# Minibinder mutations against a Flavobacteriaceae sorting domain protein

The target is a secretion system C-terminal sorting domain-containing protein from Flavobacteriaceae.

Target sequence: MKKITFLVLIMATWITSAQETFTVDWDQSVGGDGTFTIAVGDTVLWVWANGNPHSVTSTSGTETFDSTVLTGMGTEFEFIFNAPGVTNYQCNVHSNMVGAITVEQTMGVDEKFARNVQVYPNPMENELSIMSLYQLEGYEIFDMNGKKVGWGAGDGTYTSLNVSYLKAGVYFLKATSVEGLQTTKKIIKK

Starting binder sequence: MSERAKRILRKLENGDVESDEELEELLFEFVGSLPDDTPESKAERRHAFEKVYEIRKARRAAQ

The two are predicted to dock like this:
């Protein structure tokens, strides 16, 4: 059976995870709205919701920032959170304006790909299957010295390859998705 | 195929799974439950991956 697959490579810039911006309307009525959980790499944008002087000032935790006291409705301060953990913060002018940002480490696209790729059987004998919910572009097999000893094109979500030519030992399979994601799996030939 | 593997497959085919994360977990449990190296288990693994891929694709197209 002859399959001709022409994949249109759609790639402008690689974005490993969808970064989000969370907006906080910042005034004395904020209450609990200044306290929430985000992912590593997300941005928080504070927007002054009245004309009073305010600040956004960290007080404890994993990140440090200080907008200083600024005045004017619509004033903006933003911060990109890169450290997992909790950061407490406040307005230095109004004692009831407080909040806490919890930053959680999320699994990146490369980590998701690595978990998703399954190789079977391992140990292998004559045939190896590479399974993935990502469309595979191809694979490469390296020996323990780093020499490439096998390669081929991917076949969608299920790629089968002959490995009977390999001597018994340890090898490393590098899988590449059509999006350019890569992972390496240790495989054992028996 | 074990009774547990059959129940997982029915869940996958019926769409009784609410999230993509849950769908992937069931898929990996299913393929890991199969015998190592028979023509039947290879076909079942292929089918399961192809099926879950299409389910996710359809869900994303529907929003």
């Amino acid at each position: 059976m002859k399959k001709i697959t022409f994949l249109v490579l759609i790639m402008a810039t690689w974005i490993t995870s969808a970064q989000e911006t969370f907006t906080v309307d910042w005034d004395q009525s904020v209450g609990g709205d200044g306290t929430f959980t985000i992912a590593v790499g997300d941005t928080v944008l504070w927007v002054w919701a009245n004309g009073n002087p305010h600040s956004v000032t960290s007080t404890s935790g994993t990140e440090t920032f200080d907008s200083t006291v600024l005045t004017g409705m619509g004033t903006e301060f933003e911060f990109i959170f890169n450290a997992p953990g909790v950061t407490n913060y406040q307005c230095n002018v109004h004692s009831n304006m407080v909040g806490a940002i919890t930053v959680e480490q999320t699994m990146g696209v490369d980590e998701k790909f690595a978990r998703n790729v399954q190789v079977y059987p391992n140990p292998m004998e004559n045939e190896l299957s590479i399974m993935s919910l990502y469309q595979l572009e191809g694979y490469e097999i390296f020996d323990m010295n780093g020499k490439k000893v096998g390669w081929g094109a991917g076949d969608g979500t299920y790629t089968s390859l002959n490995v009977s030519y390999l001597k018994a030992g340890v090898y490393f399979l590098k899988a590449t998705s059509v999006e350019g994601l890569q992972t390496t799996k240790k495989i054992i030939k028996k | 195929m074990s009774e547990r593997a059959k129940r997982i497959l029915r869940k996958l085919e019926n769409g009784d799974v609410e999230s993509d994360e849950e769908l992937e977990e069931l898929l990996f449990e299913f393929v890991g439950s199969l015998p190592d190296d028979t023509p039947e288990s290879k076909a079942e693994r292929r089918h399961a991956f192809e099926k879950v891929y299409e389910i996710r694709k359809a869900r994303r197209a529907a929003q």

All structures and binding outcomes here are computational predictions, not measurements.

## 1. Position 56

Binder arginine 56, which lies against target Leu133 from helix 3, is mutated to glutamine. The mutant is predicted to bind much more tightly and becomes the baseline. Gln56 only grazes Leu133, while binder Asp36 gains contact with target Pro121. Removing a long, charged side chain from beside a hydrophobic residue may let the binder settle better.

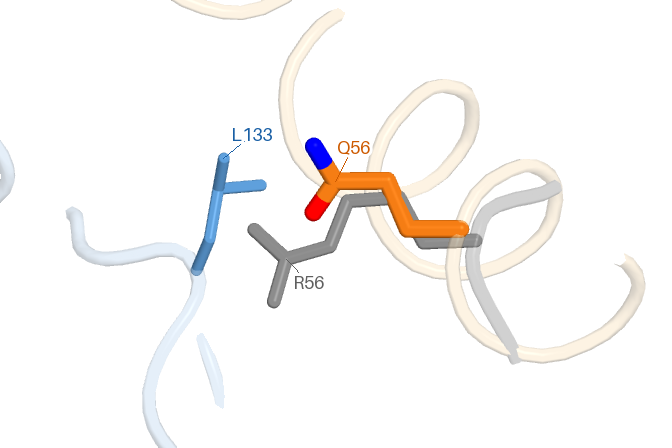
Arginine 56 to glutamine near target Leu133, with the old side chain gray, the new one orange and the target blue. In every panel, a dashed line is a polar contact in that particular model; the text follows the consensus of the predictions, so the two can differ.

## 2. Position 24

Binder glutamate 24, in helix 2, changes to glutamine. The glutamate forms a salt bridge with target Arg115 and touches Leu133. The calculation strongly disfavors this mutation, and it is dropped. Gln24 keeps the leucine contact and hydrogen-bonds to target Asn116, which apparently cannot compensate for the lost negative charge.

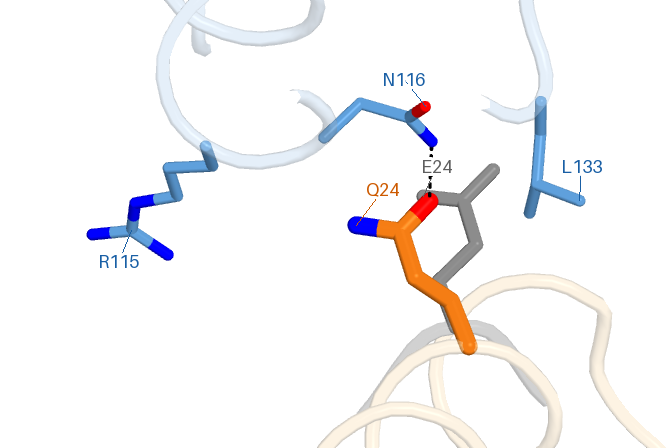
Glutamate 24 to glutamine, with target Arg115, Asn116 and Leu133.

## 3. Positions 22 and 28

The binder mutations are glutamate 22 to alanine, outside the interface, and phenylalanine 28 to tyrosine, whose original ring rests against target Arg115, Asn116 and Gln118. The modelled interaction gets stronger, and both are kept. Tyr28 preserves those contacts and adds a hydrogen bond to Asn116, while binder Tyr53 loses its packing against target Gln135. The new bond is a plausible cause, although neither mutation is tested alone.

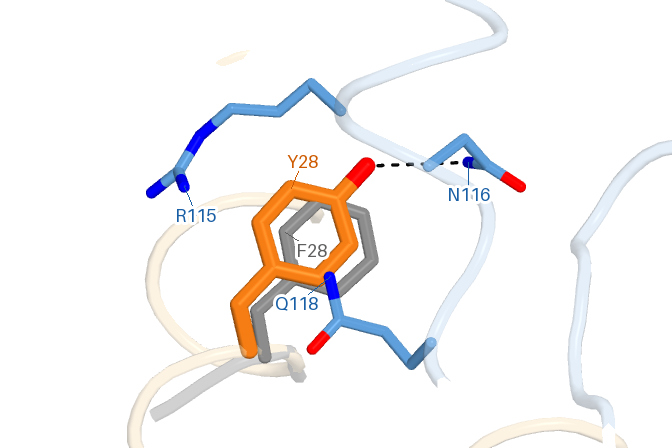
Phenylalanine 28 to tyrosine, with target Arg115, Asn116 and Gln118.

## 4. Positions 24 and 53

This mutant combines glutamate 24 to glutamine with tyrosine 53 to phenylalanine. Both original residues touch target Leu133, and the tyrosine also meets Thr157 and hydrogen-bonds to Gln135. The pair ranks far worse, so the baseline stands. No reliable bound arrangement emerges, but binder Gln24 is the likelier culprit, having already been unfavorable alone.

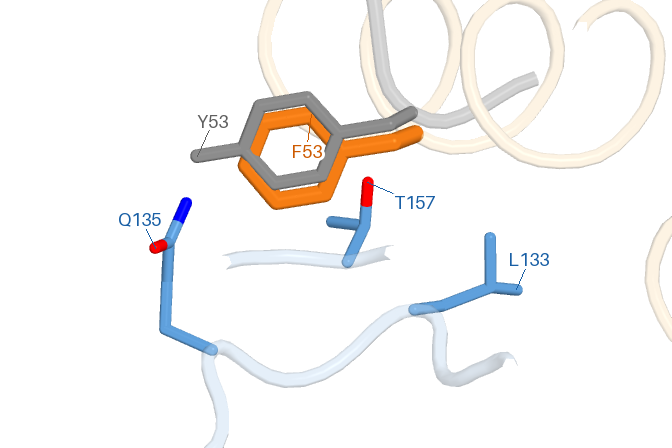
Tyrosine 53 to phenylalanine, with target Leu133, Gln135 and Thr157.

## 5. Positions 19, 41 and 47

Three binder residues without persistent target contacts change: serine 19 to aspartate, serine 41 to alanine and histidine 47 to tyrosine. The set is computed to be favorable and enters the baseline. The new residues also stay off the interface, although binder Lys42 now reaches target Tyr158. The benefit may be indirect, perhaps through alanine stabilizing helix 3.

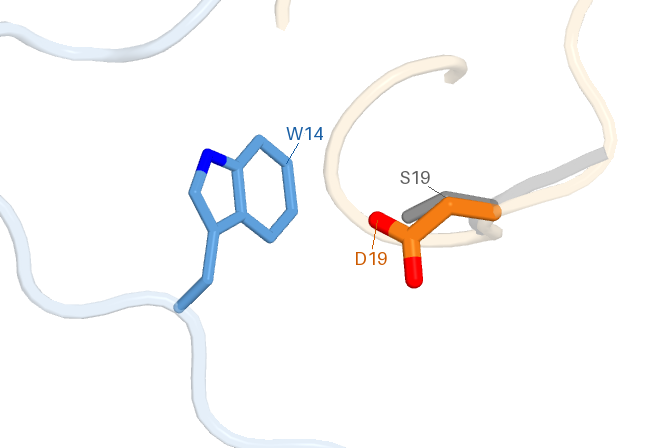
Serine 19 to aspartate, with target Trp14 and the previous binder overlaid on the new pose.

## 6. Positions 12, 48 and 53

Leucine 12 to isoleucine and alanine 48 to serine, both outside the binder's contact surface, accompany tyrosine 53 to phenylalanine. The tyrosine touches target Leu133 and Thr157 and hydrogen-bonds to Gln135. Tighter binding is predicted, and all three are carried forward. Phe53 retains only Thr157, while binder Val31 gains contact with target Gln118. The tyrosine hydroxyl thus seems dispensable, but the gain cannot be assigned to one mutation.

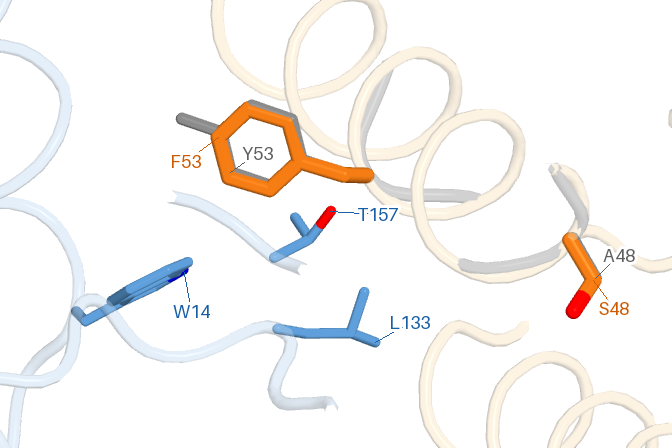
Tyrosine 53 to phenylalanine and alanine 48 to serine, with target Trp14, Leu133 and Thr157 and the previous binder overlaid.

## 7. Positions 37, 49 and 50

The binder receives aspartate 37 to glutamate, phenylalanine 49 to isoleucine and glutamate 50 to tryptophan. Asp37 meets target Pro121 near the like-charged Glu125, Phe49 spans target Gln118, Met131, Ser132 and Leu133, and Glu50 brushes target Thr157. The mutant is strongly disfavored by the calculation and discarded. Its placement is uncertain; isoleucine may be unable to cover the surface beneath the aromatic ring.

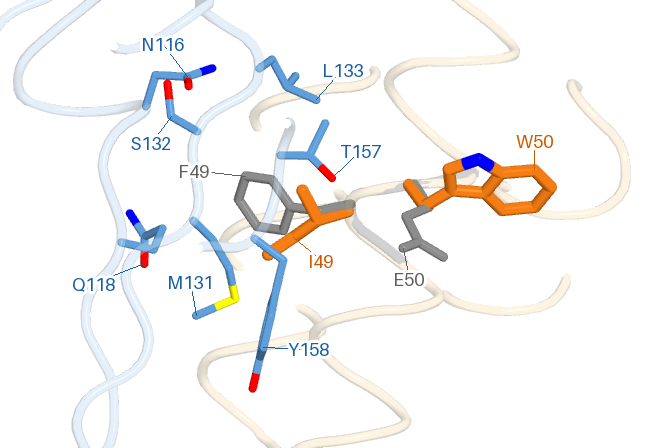
Phenylalanine 49 to isoleucine and glutamate 50 to tryptophan, overlaid on the baseline pose near target Met131, Leu133 and Thr157.

## 8. Positions 28, 37 and 60

This mutant carries tyrosine 28 to glutamate, aspartate 37 to valine and arginine 60 to leucine. The tyrosine engages target Arg115, Asn116 and Gln118, the aspartate touches Pro121, and the arginine skims Thr13. Predicted binding is much weaker, and none is kept. No dependable complex is obtained, though losing the ring and its hydrogen bond is a reasonable suspect.

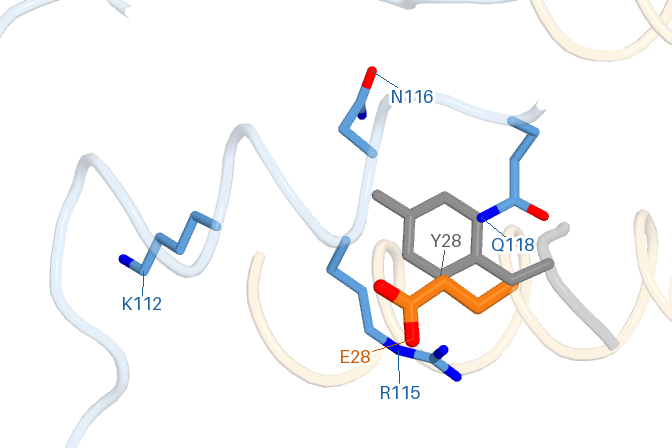
Tyrosine 28 to glutamate, overlaid on the baseline pose near target Arg115, Asn116 and Gln118.

## 9. Positions 52 and 57

Binder valine 52, which contacts target Leu133, changes to isoleucine, and lysine 57, which has no lasting target partner, to glutamate. The modelled interaction weakens sharply, leaving the baseline unchanged. Ile52 still meets Leu133, while binder Lys42 loses target Tyr158. These small contact differences do not explain so large an effect.

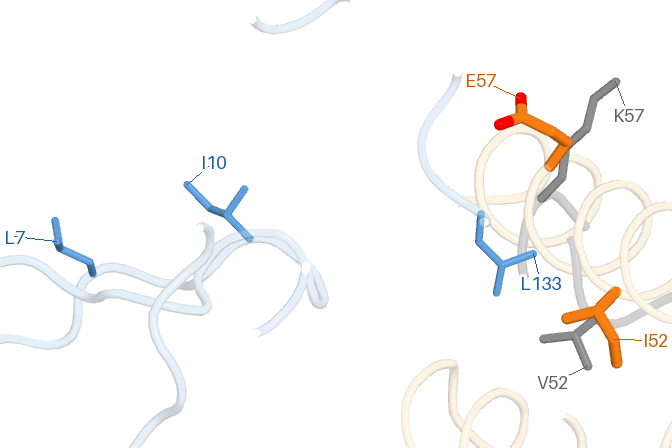
Valine 52 to isoleucine and lysine 57 to glutamate, with target Leu7, Ile10 and Leu133.

## 10. Positions 25 and 49

Glutamate 25 to aspartate shortens a binder residue salt-bridged to target Arg115, and phenylalanine 49 to lysine replaces the ring over target Met131 and Leu133. The combination is computed to be highly unfavorable and is set aside. The binder cannot be placed with confidence. A charge on the hydrophobic patch is probably costly, and the shorter acid may also miss Arg115.

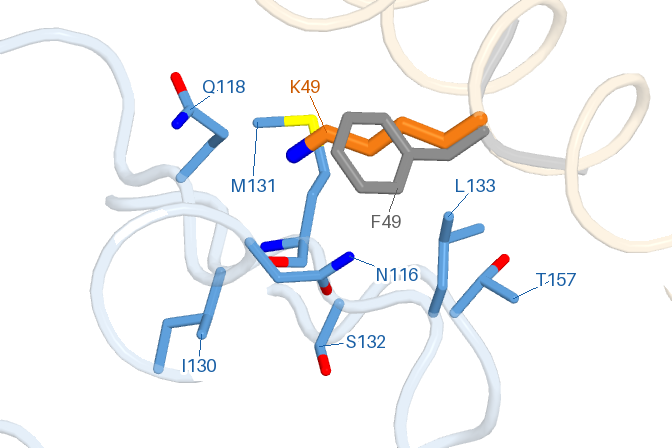
Phenylalanine 49 to lysine, overlaid on the baseline pose near target Gln118, Met131 and Leu133.

## 11. Positions 45 and 60

Binder arginine 45, lying along target Tyr120 and Met131, changes to lysine, and arginine 60, grazing target Thr13, to proline. This mutant ranks far worse and is not retained. Lys45 keeps both partners, but Pro60 has none. Binder Tyr28 loses target Gln118, and binder Val31 loses target Gln118 and Tyr120. Either the smaller lysine or proline's distortion of helix 3 could shift how the binder sits.

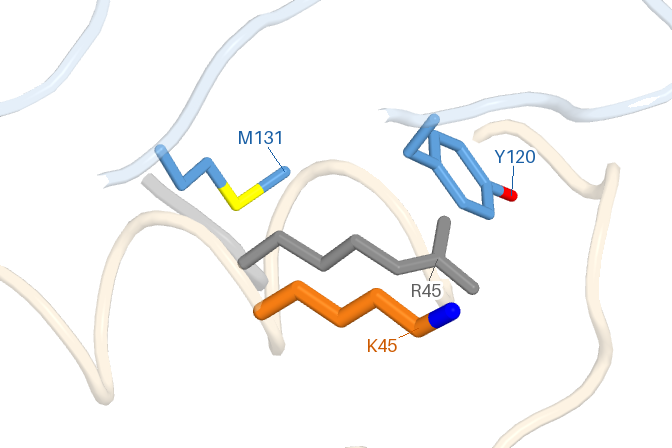
Arginine 45 to lysine, with target Tyr120 and Met131.

## 12. Positions 37, 45 and 49

The binder mutations are aspartate 37 to phenylalanine, arginine 45 to lysine and phenylalanine 49 to glutamine. The aspartate touches target Pro121, while the other two share Met131 and reach Tyr120 and Leu133, respectively. Much weaker binding is predicted, so the baseline holds. With no trustworthy arrangement to inspect, the loss of binder Phe49 is again a plausible but unisolated cause.

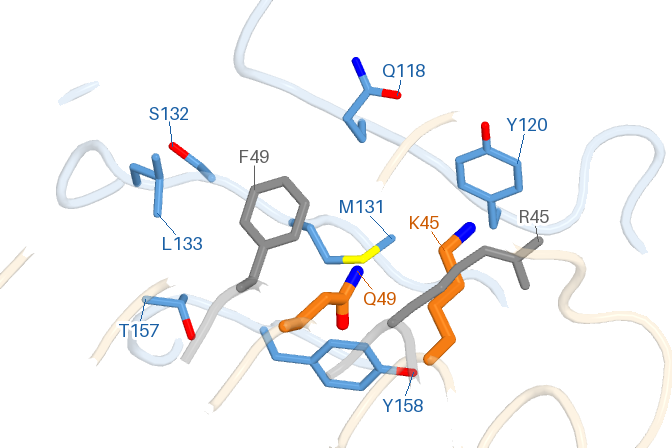
Phenylalanine 49 to glutamine and arginine 45 to lysine, overlaid on the baseline pose near target Tyr120, Met131 and Leu133.

## 13. Positions 42, 46 and 53

This mutant joins lysine 42 to arginine, arginine 46 to lysine and phenylalanine 53 to methionine. Binder Lys42 pairs with target Glu127 and, like binder Arg46, touches target Tyr158; the phenylalanine meets target Thr157. Predicted binding is essentially unchanged, and the baseline stays. Arg42 keeps the salt bridge but not Tyr158, Lys46 keeps Tyr158, and Met53 adds target Leu133. Conserving charge and hydrophobicity appears sufficient here.

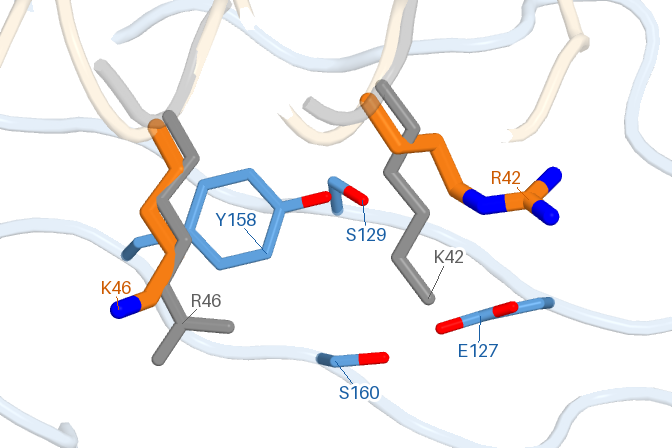
Lysine 42 to arginine and arginine 46 to lysine, with target Glu127 and Tyr158.

## 14. Position 28

Binder tyrosine 28, which contacts target Arg115 and Gln118 and hydrogen-bonds to Asn116, is mutated to tryptophan. The calculation disfavors it heavily, and tyrosine remains. The mutant has no well-defined binding mode. The bulkier indole probably fits poorly at a site that accepts phenylalanine and tyrosine.

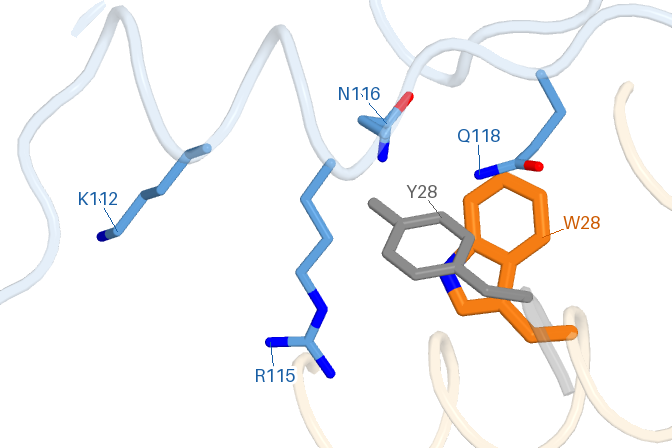
Tyrosine 28 to tryptophan, overlaid on the baseline pose near target Arg115, Asn116 and Gln118.

## 15. Positions 21, 24 and 32

Binder helix 2 receives glutamate 21 to arginine, glutamate 24 to lysine and glycine 32 to serine. Glu24 touches target Leu133, whereas Glu21 only brushes target Met107 and Lys112, and Gly32 target Tyr120. The modelled interaction gets far weaker, and the set is dropped. Lys24 and Ser32 keep their contacts, but Arg21 now meets target Ala39 and salt-bridges to Glu104. Two charge reversals may suit the nearby target Lys112 and Arg115 poorly.

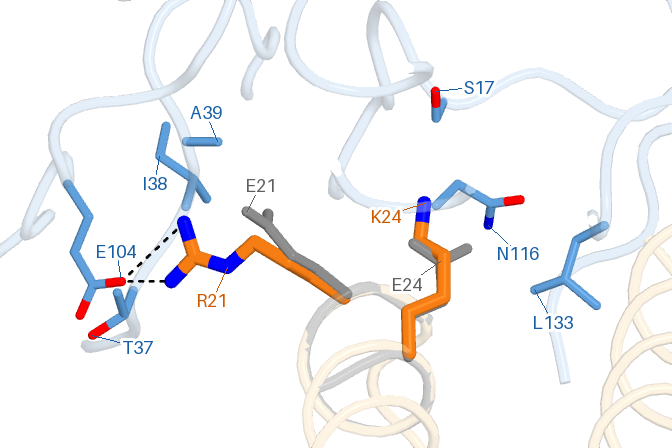
Glutamate 21 to arginine and glutamate 24 to lysine, with target Ala39, Glu104 and Leu133 and the previous binder overlaid.

## 16. Positions 36 and 46

Binder aspartate 36, a loop residue skimming target Tyr120, Pro121 and Asn122, changes to valine, and arginine 46, against target Tyr158, to methionine. The pair ranks worse and is not adopted. Val36 rests against Pro121 and Met46 retains Tyr158, so lost packing is no explanation; removing either charge might be.

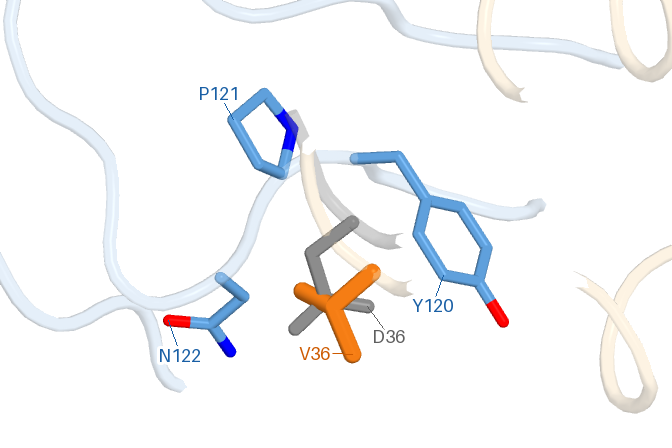
Aspartate 36 to valine, with target Tyr120, Pro121 and Asn122.

## 17. Positions 31 and 45

Binder valine 31, touching target Gln118 and Tyr120, changes to tyrosine, and arginine 45, touching target Tyr120 and Met131, to tryptophan. The mutant is predicted to bind far more weakly and is discarded. Its position on the target is unresolved, but two large rings may crowd the space around Tyr120.

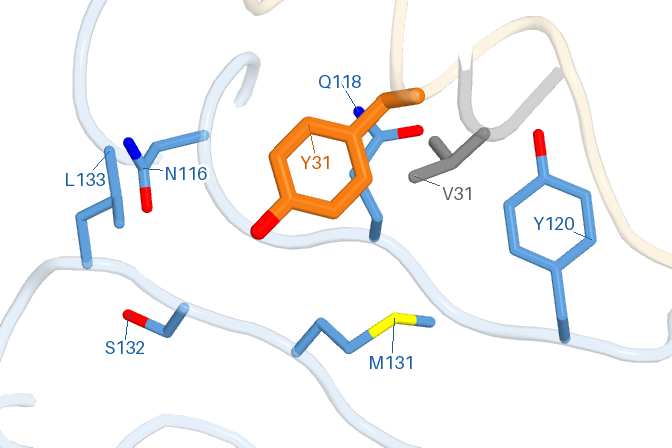
Valine 31 to tyrosine, overlaid on the baseline pose near target Gln118, Tyr120 and Met131.

## The resulting design and what the predictions favor

Mutant 6 is the best design and ranks far better than the starting binder. It accumulates Ile12, Asp19, Ala22, Tyr28, Ala41, Tyr47, Ser48, Phe53 and Gln56, and its interface is predicted with confidence.

Final binder sequence: MSERAKRILRKIENGDVEDDEALEELLYEFVGSLPDDTPEAKAERRYSFEKVFEIQKARRAAQ

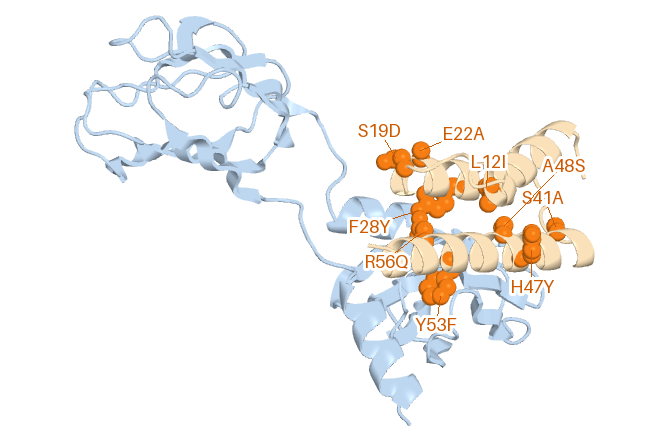
The final complex, with the target pale blue, the binder pale orange and mutated side chains as orange spheres.

The predictions favor hydrophobic cover for the target strand bearing Met131 and Leu133, supplied by binder Phe49 together with Leu27 and Val52, and they prefer glutamine to arginine at nearby position 56. In binder helix 2, tyrosine 28 suits target Asn116, compact Val31 fits target Gln118 and Tyr120, and glutamates 24 and 25 complement the region around target Arg115. In helix 3, Arg45 lies along target Tyr120 and Met131, a basic residue at 42 pairs with target Glu127, and another at 46 meets target Tyr158. Binder position 53 appears to accept several largely hydrophobic side chains.

The clearest changes to avoid in the binder are glutamine at 24 and tryptophan at 28, each computed to be unfavorable alone. Combined mutants argue more tentatively against replacing Phe49 or Arg45, enlarging Val31 or Val52, and putting positive charges at 21 and 24.